# Tuning a nanobody against Helicobacter pylori ClpS

The target is ClpS from Helicobacter pylori, an adapter protein for the ATP-dependent Clp protease, and the binder is a 121-residue nanobody. Every structure and change in binding described here is computed, not measured.

Target sequence: MKMHQIPTPTMSQVIMLNDSITTAEFMVSALRDFFDKPLEEAQKLMLSIHRDGDGVCGVYPYEIAIYKAVCVRDKARARFPLRLMVQEVK

Starting nanobody: EVQLVESGGGLVQPGGSLTLSCAASGFIFGIVLIAWYRQAPGKKRELVAGISPRGVTKYADSVKGRFTISRDNAKNSVYLQMNSLRAEDTAVYYCAAIRLGTELNDLYDYWGQGTLVTVSS

Here is the predicted structure of the unmutated complex.
Amino acid sequence: MKMHQIPTPTMSQVIMLNDSITTAEFMVSALRDFFDKPLEEAQKLMLSIHRDGDGVCGVYPYEIAIYKAVCVRDKARARFPLRLMVQEVK
Amino acid sequence: EVQLVESGGGLVQPGGSLTLSCAASGFIFGIVLIAWYRQAPGKKRELVAGISPRGVTKYADSVKGRFTISRDNAKNSVYLQMNSLRAEDTAVYYCAAIRLGTELNDLYDYWGQGTLVTVSS
Repeated sequence: MKMHQIPTPTMSQVIMLNDSITTAEFMVSALRDFFDKPLEEAQKLMLSIHRDGDGVCGVYPYEIAIYKAVCVRDKARARFPLRLMVQEVK
Repeated sequence: EVQLVESGGGLVQPGGSLTLSCAASGFIFGIVLIAWYRQAPGKKRELVAGISPRGVTKYADSVKGRFTISRDNAKNSVYLQMNSLRAEDTAVYYCAAIRLGTELNDLYDYWGQGTLVTVSS
């Protein structure tokens, strides 16, 4: 079994993608609960994601970024098609 | 195609221990996390523990200190050691492998069929 390996320590950003089904309320709650955004910041970020099509939720070491993205997607997927990306930051 | 097969489930008394195994076969490219999930009757499936290719582990708060995830690359297997089991741990446990998509680096996953753990006196 070959697994993808990332050199240590890689900082990565978690990016939340907009879609037409995921509610603003869910997006704000996820930004607060998993990315530690204060309410006002989470609301502003949600609006910018809606406007721009995506937005950066935070920057973390790779494995933490992956874990956070997985946790948000897991919470969403029974109700919403919310997608997240994890991308290395140069 | 990735295939994941869980084993080791069963009936155990509260306070007991059990080891779950997840054997992987087939081609696994781009895997970034192998994780155990569980789903109790009437509840949503929840992440229990994950392990990265580098061996970095994460645990749900509800199982920290009681469960340990580990892997054996020679056997293409991941394990969940469950100690101090409680009735609330009763669930079907699933192994999942999570990869990033090649174009967008978004998440995709593969699932086993699950193994039942029942904690009852």

Numbering runs sequentially along each chain, not by an antibody scheme.

The nanobody sits along a target helix. Its V32, I98, L100 and L107 cover a largely nonpolar patch around target I66 and V70, while its L47 and K58 meet target Y67. Binder R54 pairs with target E63, binder Y37 hydrogen-bonds to target D74, and binder D109 pairs with target R73 and R77. CDR3 also reaches a strand, where binder N105 bonds backbone to backbone with target V86 and binder D106 forms a salt bridge with target R83.

Each mutant makes replacements in the parent sequence, meaning the best nanobody so far.

## 1. I28T/N105D

In CDR1, I28 grazes target K2; in CDR3, N105 holds the backbone of target V86. Following I28T/N105D, the complex shows essentially unchanged predicted binding, so the parent sequence stays. D105 keeps the bond and leans on target Q87, while T28 only brushes the target's N-terminus. A backbone bond can plausibly accommodate different side chains.

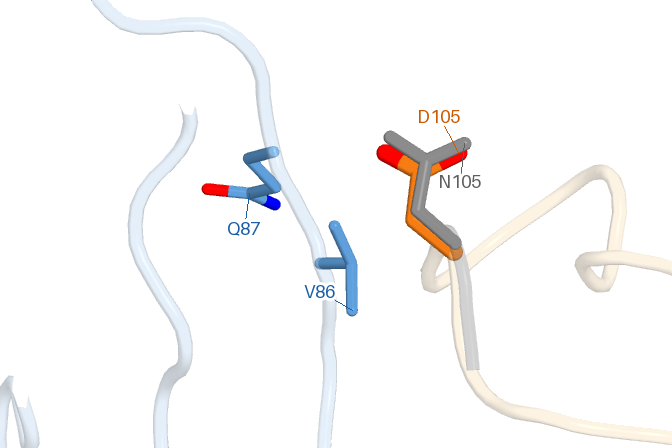
N105D beside target V86 and Q87, with the old side chain gray, the new one orange and target residues blue. These views use one predicted model apiece and draw its polar contacts as dashes; the text counts only contacts that most of the models share.

## 2. P53H/K58I

In CDR2, P53 skims the target's N-terminal stretch and K58 rests on target Y67. Under these replacements, modelled affinity hardly moves, and neither is kept. H53 reaches target Y62, and I58 still meets target Y67, suggesting that this ring needs a hydrocarbon neighbor more than a charge.

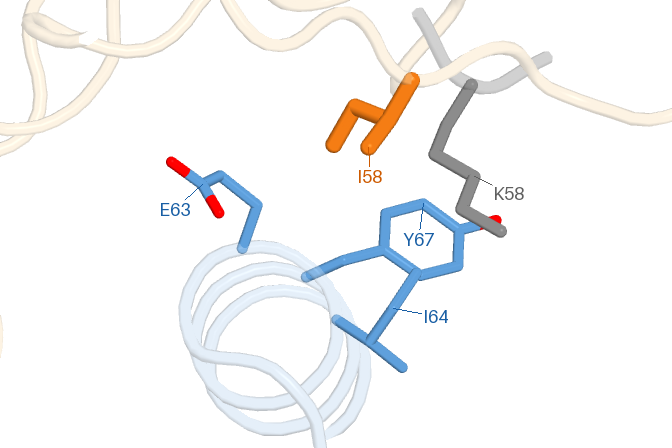
K58I with target E63, I64 and Y67.

## 3. I34T/P53V/L100I/Y108T

Binder L100 touches target I66, P53 makes only glancing contact, and I34 and Y108 have no steady partner. The way I read the prediction, this set is a non-event for binding, and it is dropped. The pose shifts, with I100 against target I66 and V86. Isoleucine probably supplies much the same nonpolar bulk as leucine.

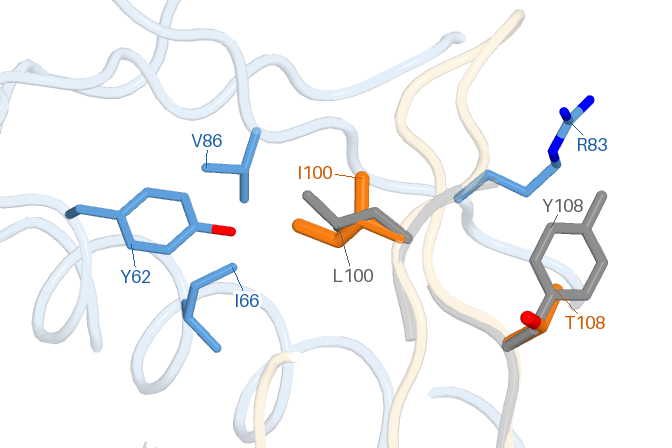
L100I and Y108T with target Y62, I66, R83 and V86.

## 4. L104S/D106E

In CDR3, L104 brushes target M85 and Q87, and D106 pairs with target R83. Following L104S/D106E, the target is expected to be bound slightly better than by the parent sequence, and both replacements carry forward.

E106 keeps the salt bridge, and S104 remains peripheral. Binder L100 now reaches target V86, and binder N105 meets target M85. A longer acid or a smaller neighbor may let the loop settle against the strand.

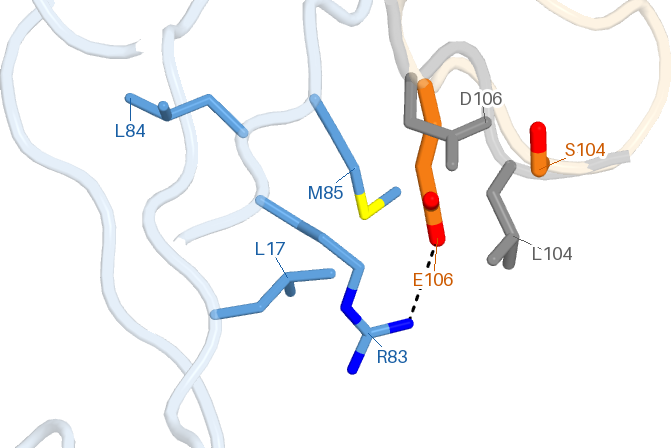
D106E and L104S with target L17, R83, L84 and M85.

## 5. S104F/L107Y

Binder S104 grazes target M85, while L107 nestles against target A69 and V70 and makes a backbone hydrogen bond to target R73. Following S104F/L107Y, the complex shows severely impaired predicted binding, and the mutant is discarded. No reliable pose emerges. Tyrosine may be too large for the leucine's niche, though the phenylalanine could also be responsible.

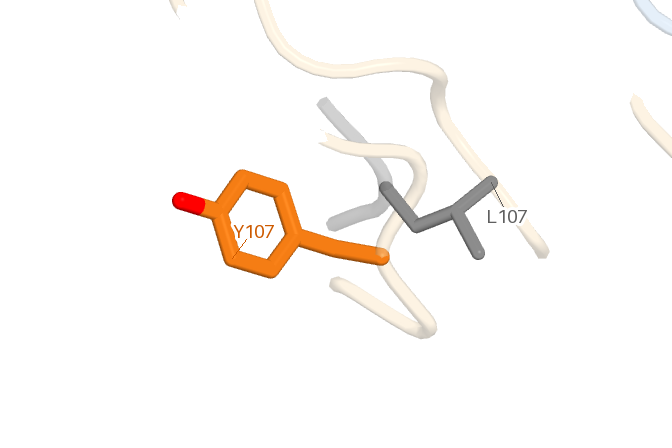
L107Y, with the old binder laid onto the new pose and no target residue drawn.

## 6. R54N/L100M

Binder R54 forms a salt bridge with target E63 and touches target P9; L100 lies against target Y62, I66 and V86. Under this pair, computed affinity moves downward, so the parent sequence stands.

In a shifted pose, N54 hydrogen-bonds to target E63 and meets target Q5, M100 retains only target V86, and binder N105 loses its backbone bond. Either the missing charge or the poorer packing could explain the decline.

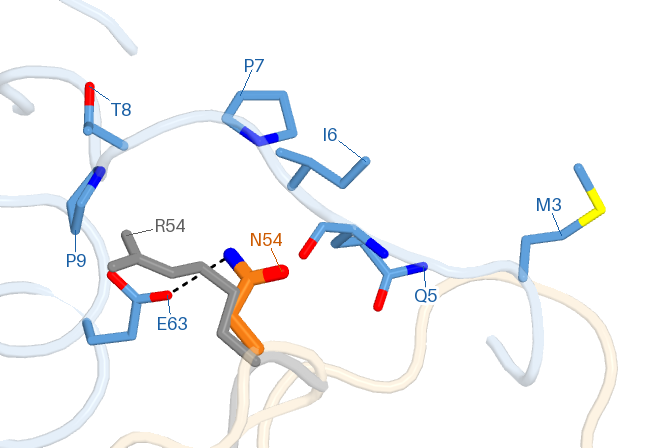
R54N with target Q5, P9, E63 and nearby residues.

## 7. V32L/K58L

V32 in CDR1 contacts target I66, and K58 in CDR2 contacts target Y67. As I see it, V32L/K58L is a large predicted loss for binding, and it is set aside. The nanobody cannot be placed with confidence. Since isoleucine is tolerated at binder position 58, crowding at 32 is the likelier cause.

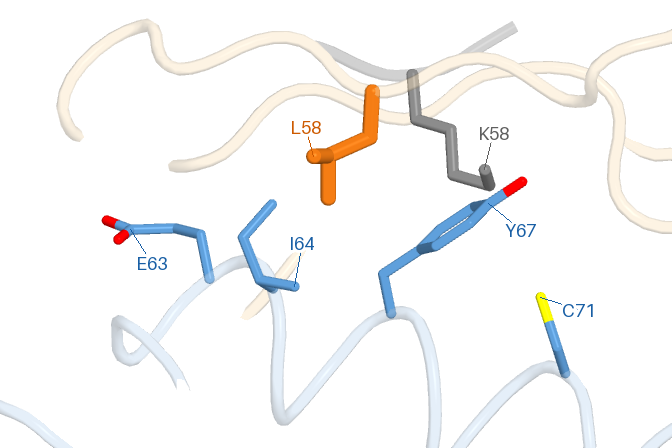
K58L with target E63, I64, Y67 and C71.

## 8. F29S/P53I/K58Q/N105T

Binder F29 and P53 make little or no contact, K58 rests on target Y67, and N105 lies along target M85 to Q87. Following these replacements, the target is predicted to be bound about as well as by the parent sequence, which stays. Q58 keeps its partner, and T105 keeps the backbone bond while adding hydrogen bonds to target V86 and Q87. These may simply replace bonds to water.

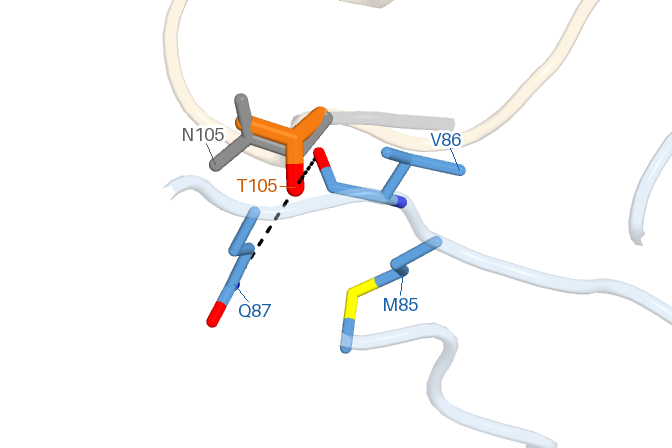
N105T with target M85, V86 and Q87.

## 9. L33Y/L100M

L33 in CDR1 touches target V70, and L100 in CDR3 touches target Y62, I66 and V86. Following L33Y/L100M, the modelled complex shows greatly impaired binding, and neither is kept.

Y33 adds target I66 as M100 lets go of it. The pose shifts, and binder Y37 loses its hydrogen bond to target D74. The larger ring may displace the nanobody, although methionine at 100 has now appeared in two losses.

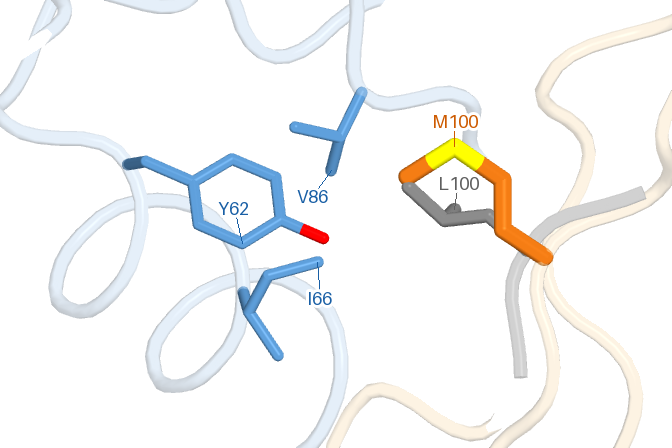
L100M with target Y62, I66 and V86.

## 10. V32A/T102P

Binder V32 sits against target I66, while T102 in CDR3 has no lasting contact. Under V32A/T102P, predicted affinity moves upward, and this becomes the parent sequence.

Neither new residue steadily touches the target, but binder I51 and S52 gain hydrogen bonds to target Y67 and E63, respectively. Alanine may let CDR2 sit closer, consistent with the suspected crowding by leucine, or proline may stiffen CDR3.

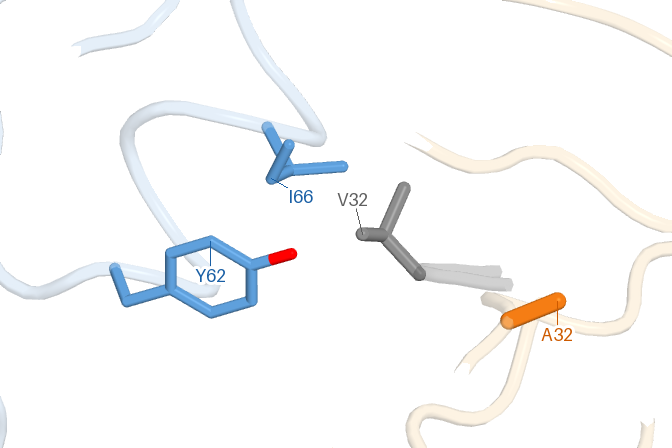
V32A with target Y62 and I66.

## 11. G101S/N105G

In CDR3, G101 has no steady partner, while N105 lies against target M85 and Q87 and bonds to target V86. To my eye, the pair is a loss for predicted binding, and it is not adopted. G105 keeps only the backbone bond. Binder S104 gains a bond to target Q87, but binder L107 loses its packing against target R73. Reduced packing may outweigh the new bond.

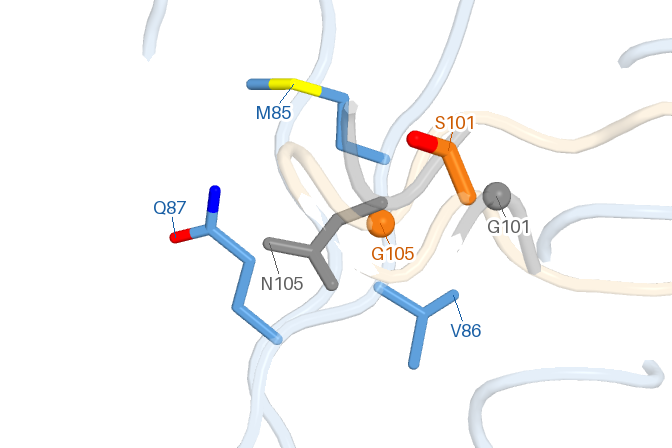
N105G and G101S with target M85, V86 and Q87.

## 12. I34M/R99L/E103R/N105G

Binder I34 in CDR1 and R99 and E103 in CDR3 lack stable contacts; N105 lines the target strand. Following this set, the target is expected to be bound about as well as before, leaving the parent sequence in place. R103 grazes target Q87, and binder L107 gains a backbone bond to target L84, perhaps offsetting packing lost at target Y62 and R73.

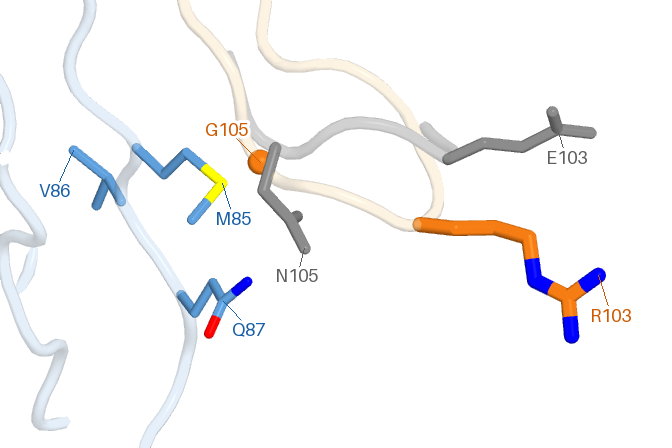
N105G and E103R with target M85, V86 and Q87.

## 13. E103R/N105G

Binder E103 again starts without a partner, and N105 against target M85 to Q87. Following just these replacements, the complex shows about the same computed binding, and they are left behind. G105 retains the backbone bond, R103 skims target Q87, and binder S104 and E106 gain contacts with target Q87 and M85. Neighbors seem able to compensate for the missing asparagine side chain.

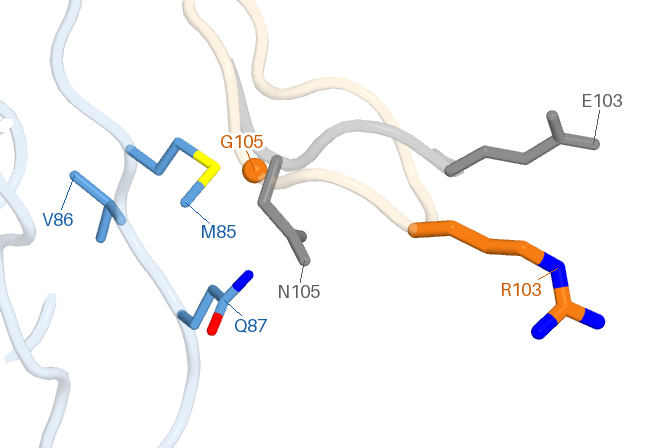
N105G and E103R beside target M85, V86 and Q87.

## 14. I34M/R99L/G101S/N105G

Of these binder residues, only N105 steadily contacts the target, along M85 to Q87. The way I see it, this combination is a predicted gain for binding, and all four replacements enter the parent sequence.

M34, L99 and S101 make no steady contact. G105 still bonds to target V86, binder S104 and L107 add backbone bonds to target Q87 and L84, and binder E106 meets target M85. Adding I34M/R99L thus turns the unfavorable G101S/N105G pair into an improvement, possibly by shaping the loop. Contacts alone do not explain it, since mutant 12 makes similar ones.

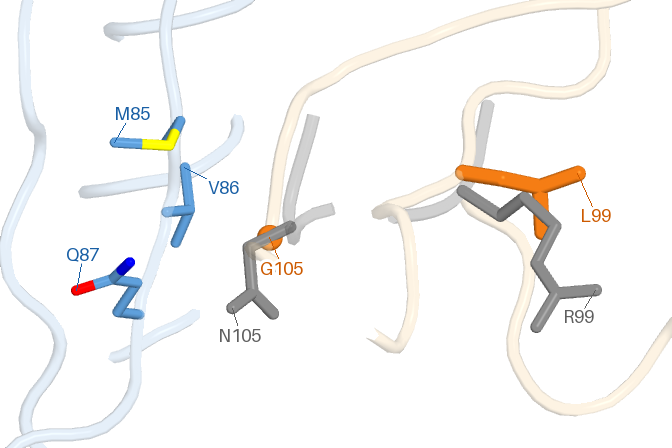
N105G and R99L with target M85, V86 and Q87.

## 15. K58Y/E106V

Binder K58 leans on target Y67, while E106 pairs with target R83 and touches target M85. Under K58Y/E106V, predicted affinity stays about level, and the parent sequence is retained. Y58 and V106 still meet target Y67 and M85, but the salt bridge is gone. It may be dispensable, or offset by binder R54's new contacts with target P7 and T8.

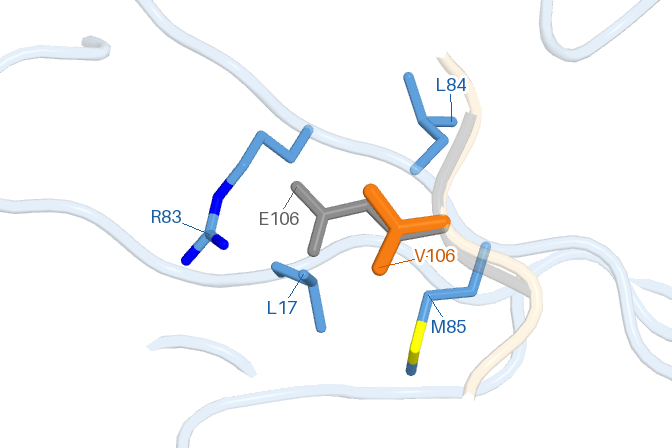
E106V with target L17, R83, L84 and M85.

## 16. L33R/R54K/T57F/I98L

Binder L33 covers target I66 and Y67, R54 pairs with target E63, T57 grazes target Y67, and I98 meets target V70. I read this set as a heavy loss for modelled binding, and it is rejected. There is no dependable pose to inspect. Putting arginine's charge against a nonpolar patch is a plausible cause, but the other replacements may contribute.

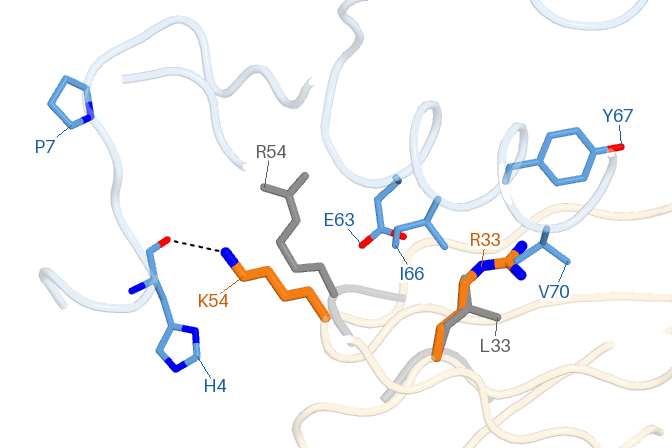
L33R and R54K with target E63, I66, Y67, V70 and nearby residues.

## 17. L100V/S104F/G105D/E106D

In CDR3, L100 touches target I66 and V86, while S104, G105 and E106 hold target Q87, V86 and R83, respectively. Following these replacements, the target is predicted to be bound far worse than by the parent sequence, which remains.

The shorter V100 scarcely reaches the target, F104 loses the bond to target Q87, and binder L107 releases target L84. D105 adds strand contacts and D106 keeps the salt bridge. Both aspartates were tolerated earlier, so suspicion falls on valine and phenylalanine.

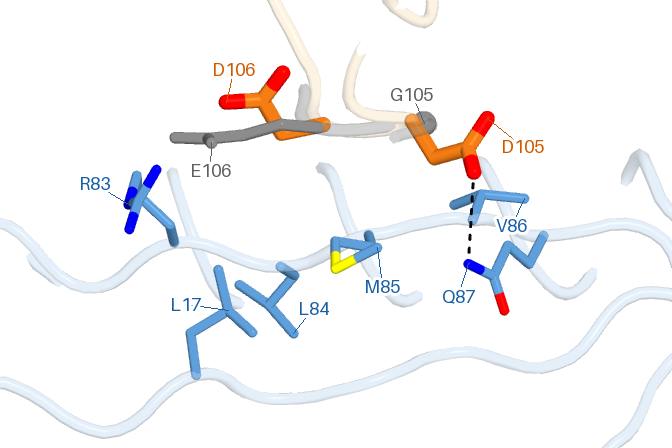
G105D and E106D with target L17 and R83 through Q87.

## 18. G50Q/E106N

The backbone of G50 in CDR2 hydrogen-bonds to target Y67, and binder E106 engages target R83 and M85. Following G50Q/E106N, the complex shows sharply impaired predicted binding, and the pair is dropped. Its pose is too uncertain to interpret. Because uncharged valine is tolerated at 106, the likelier problem is a lack of room for glutamine at 50.

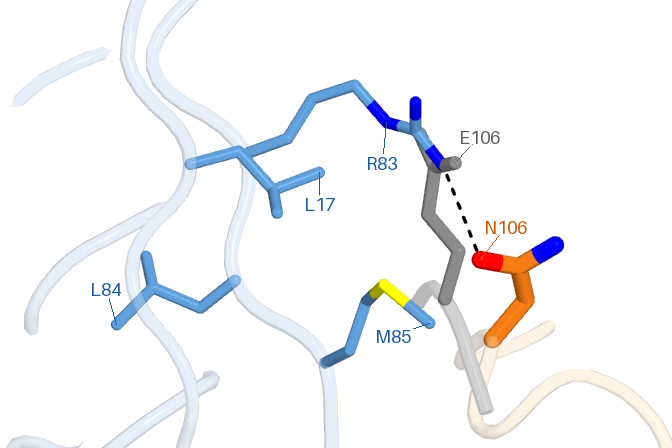
E106N with target L17, R83, L84 and M85.

## What ClpS wants from a binder

The best design is mutant 14, predicted to bind far better than the start and modelled with a confident interface. It carries V32A/I34M/R99L/G101S/T102P/L104S/N105G/D106E.

Final nanobody: EVQLVESGGGLVQPGGSLTLSCAASGFIFGIALMAWYRQAPGKKRELVAGISPRGVTKYADSVKGRFTISRDNAKNSVYLQMNSLRAEDTAVYYCAAILLSPESGELYDYWGQGTLVTVSS

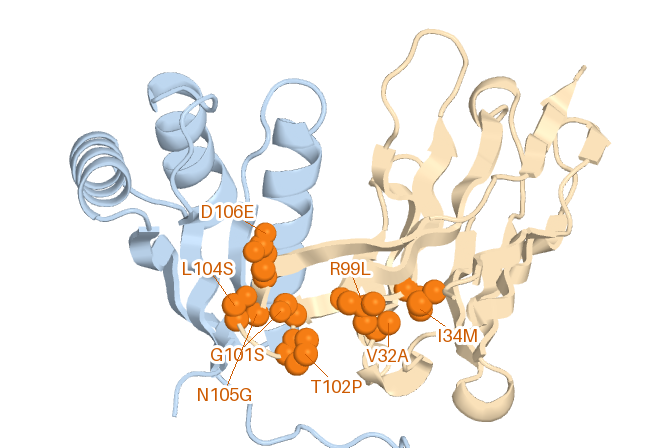
The whole final complex, with the target pale blue, the binder pale orange and side chains that differ from the start as orange spheres.

The predictions favor medium-sized aliphatic side chains, binder L33, I98, L100 and L107, over the target patch around I66, V70 and V86. Polar partners surround them: binder S52 and R54 for target E63, binder Y37 for target D74, and acidic binder D109 for target R73 and R77. The target strand from L84 to Q87 is held largely by the backbone of binder residues 104, 105 and 107. Binder positions 58, 105 and 106 accept varied side chains, and residues without direct contact can matter in combination.

The predictions also favor keeping binder positions 32, 50 and 104 small, and avoiding tyrosine or arginine at 33, tyrosine at 107, and methionine or valine at 100. Each of those replacements came with others, so these cautions remain inferences.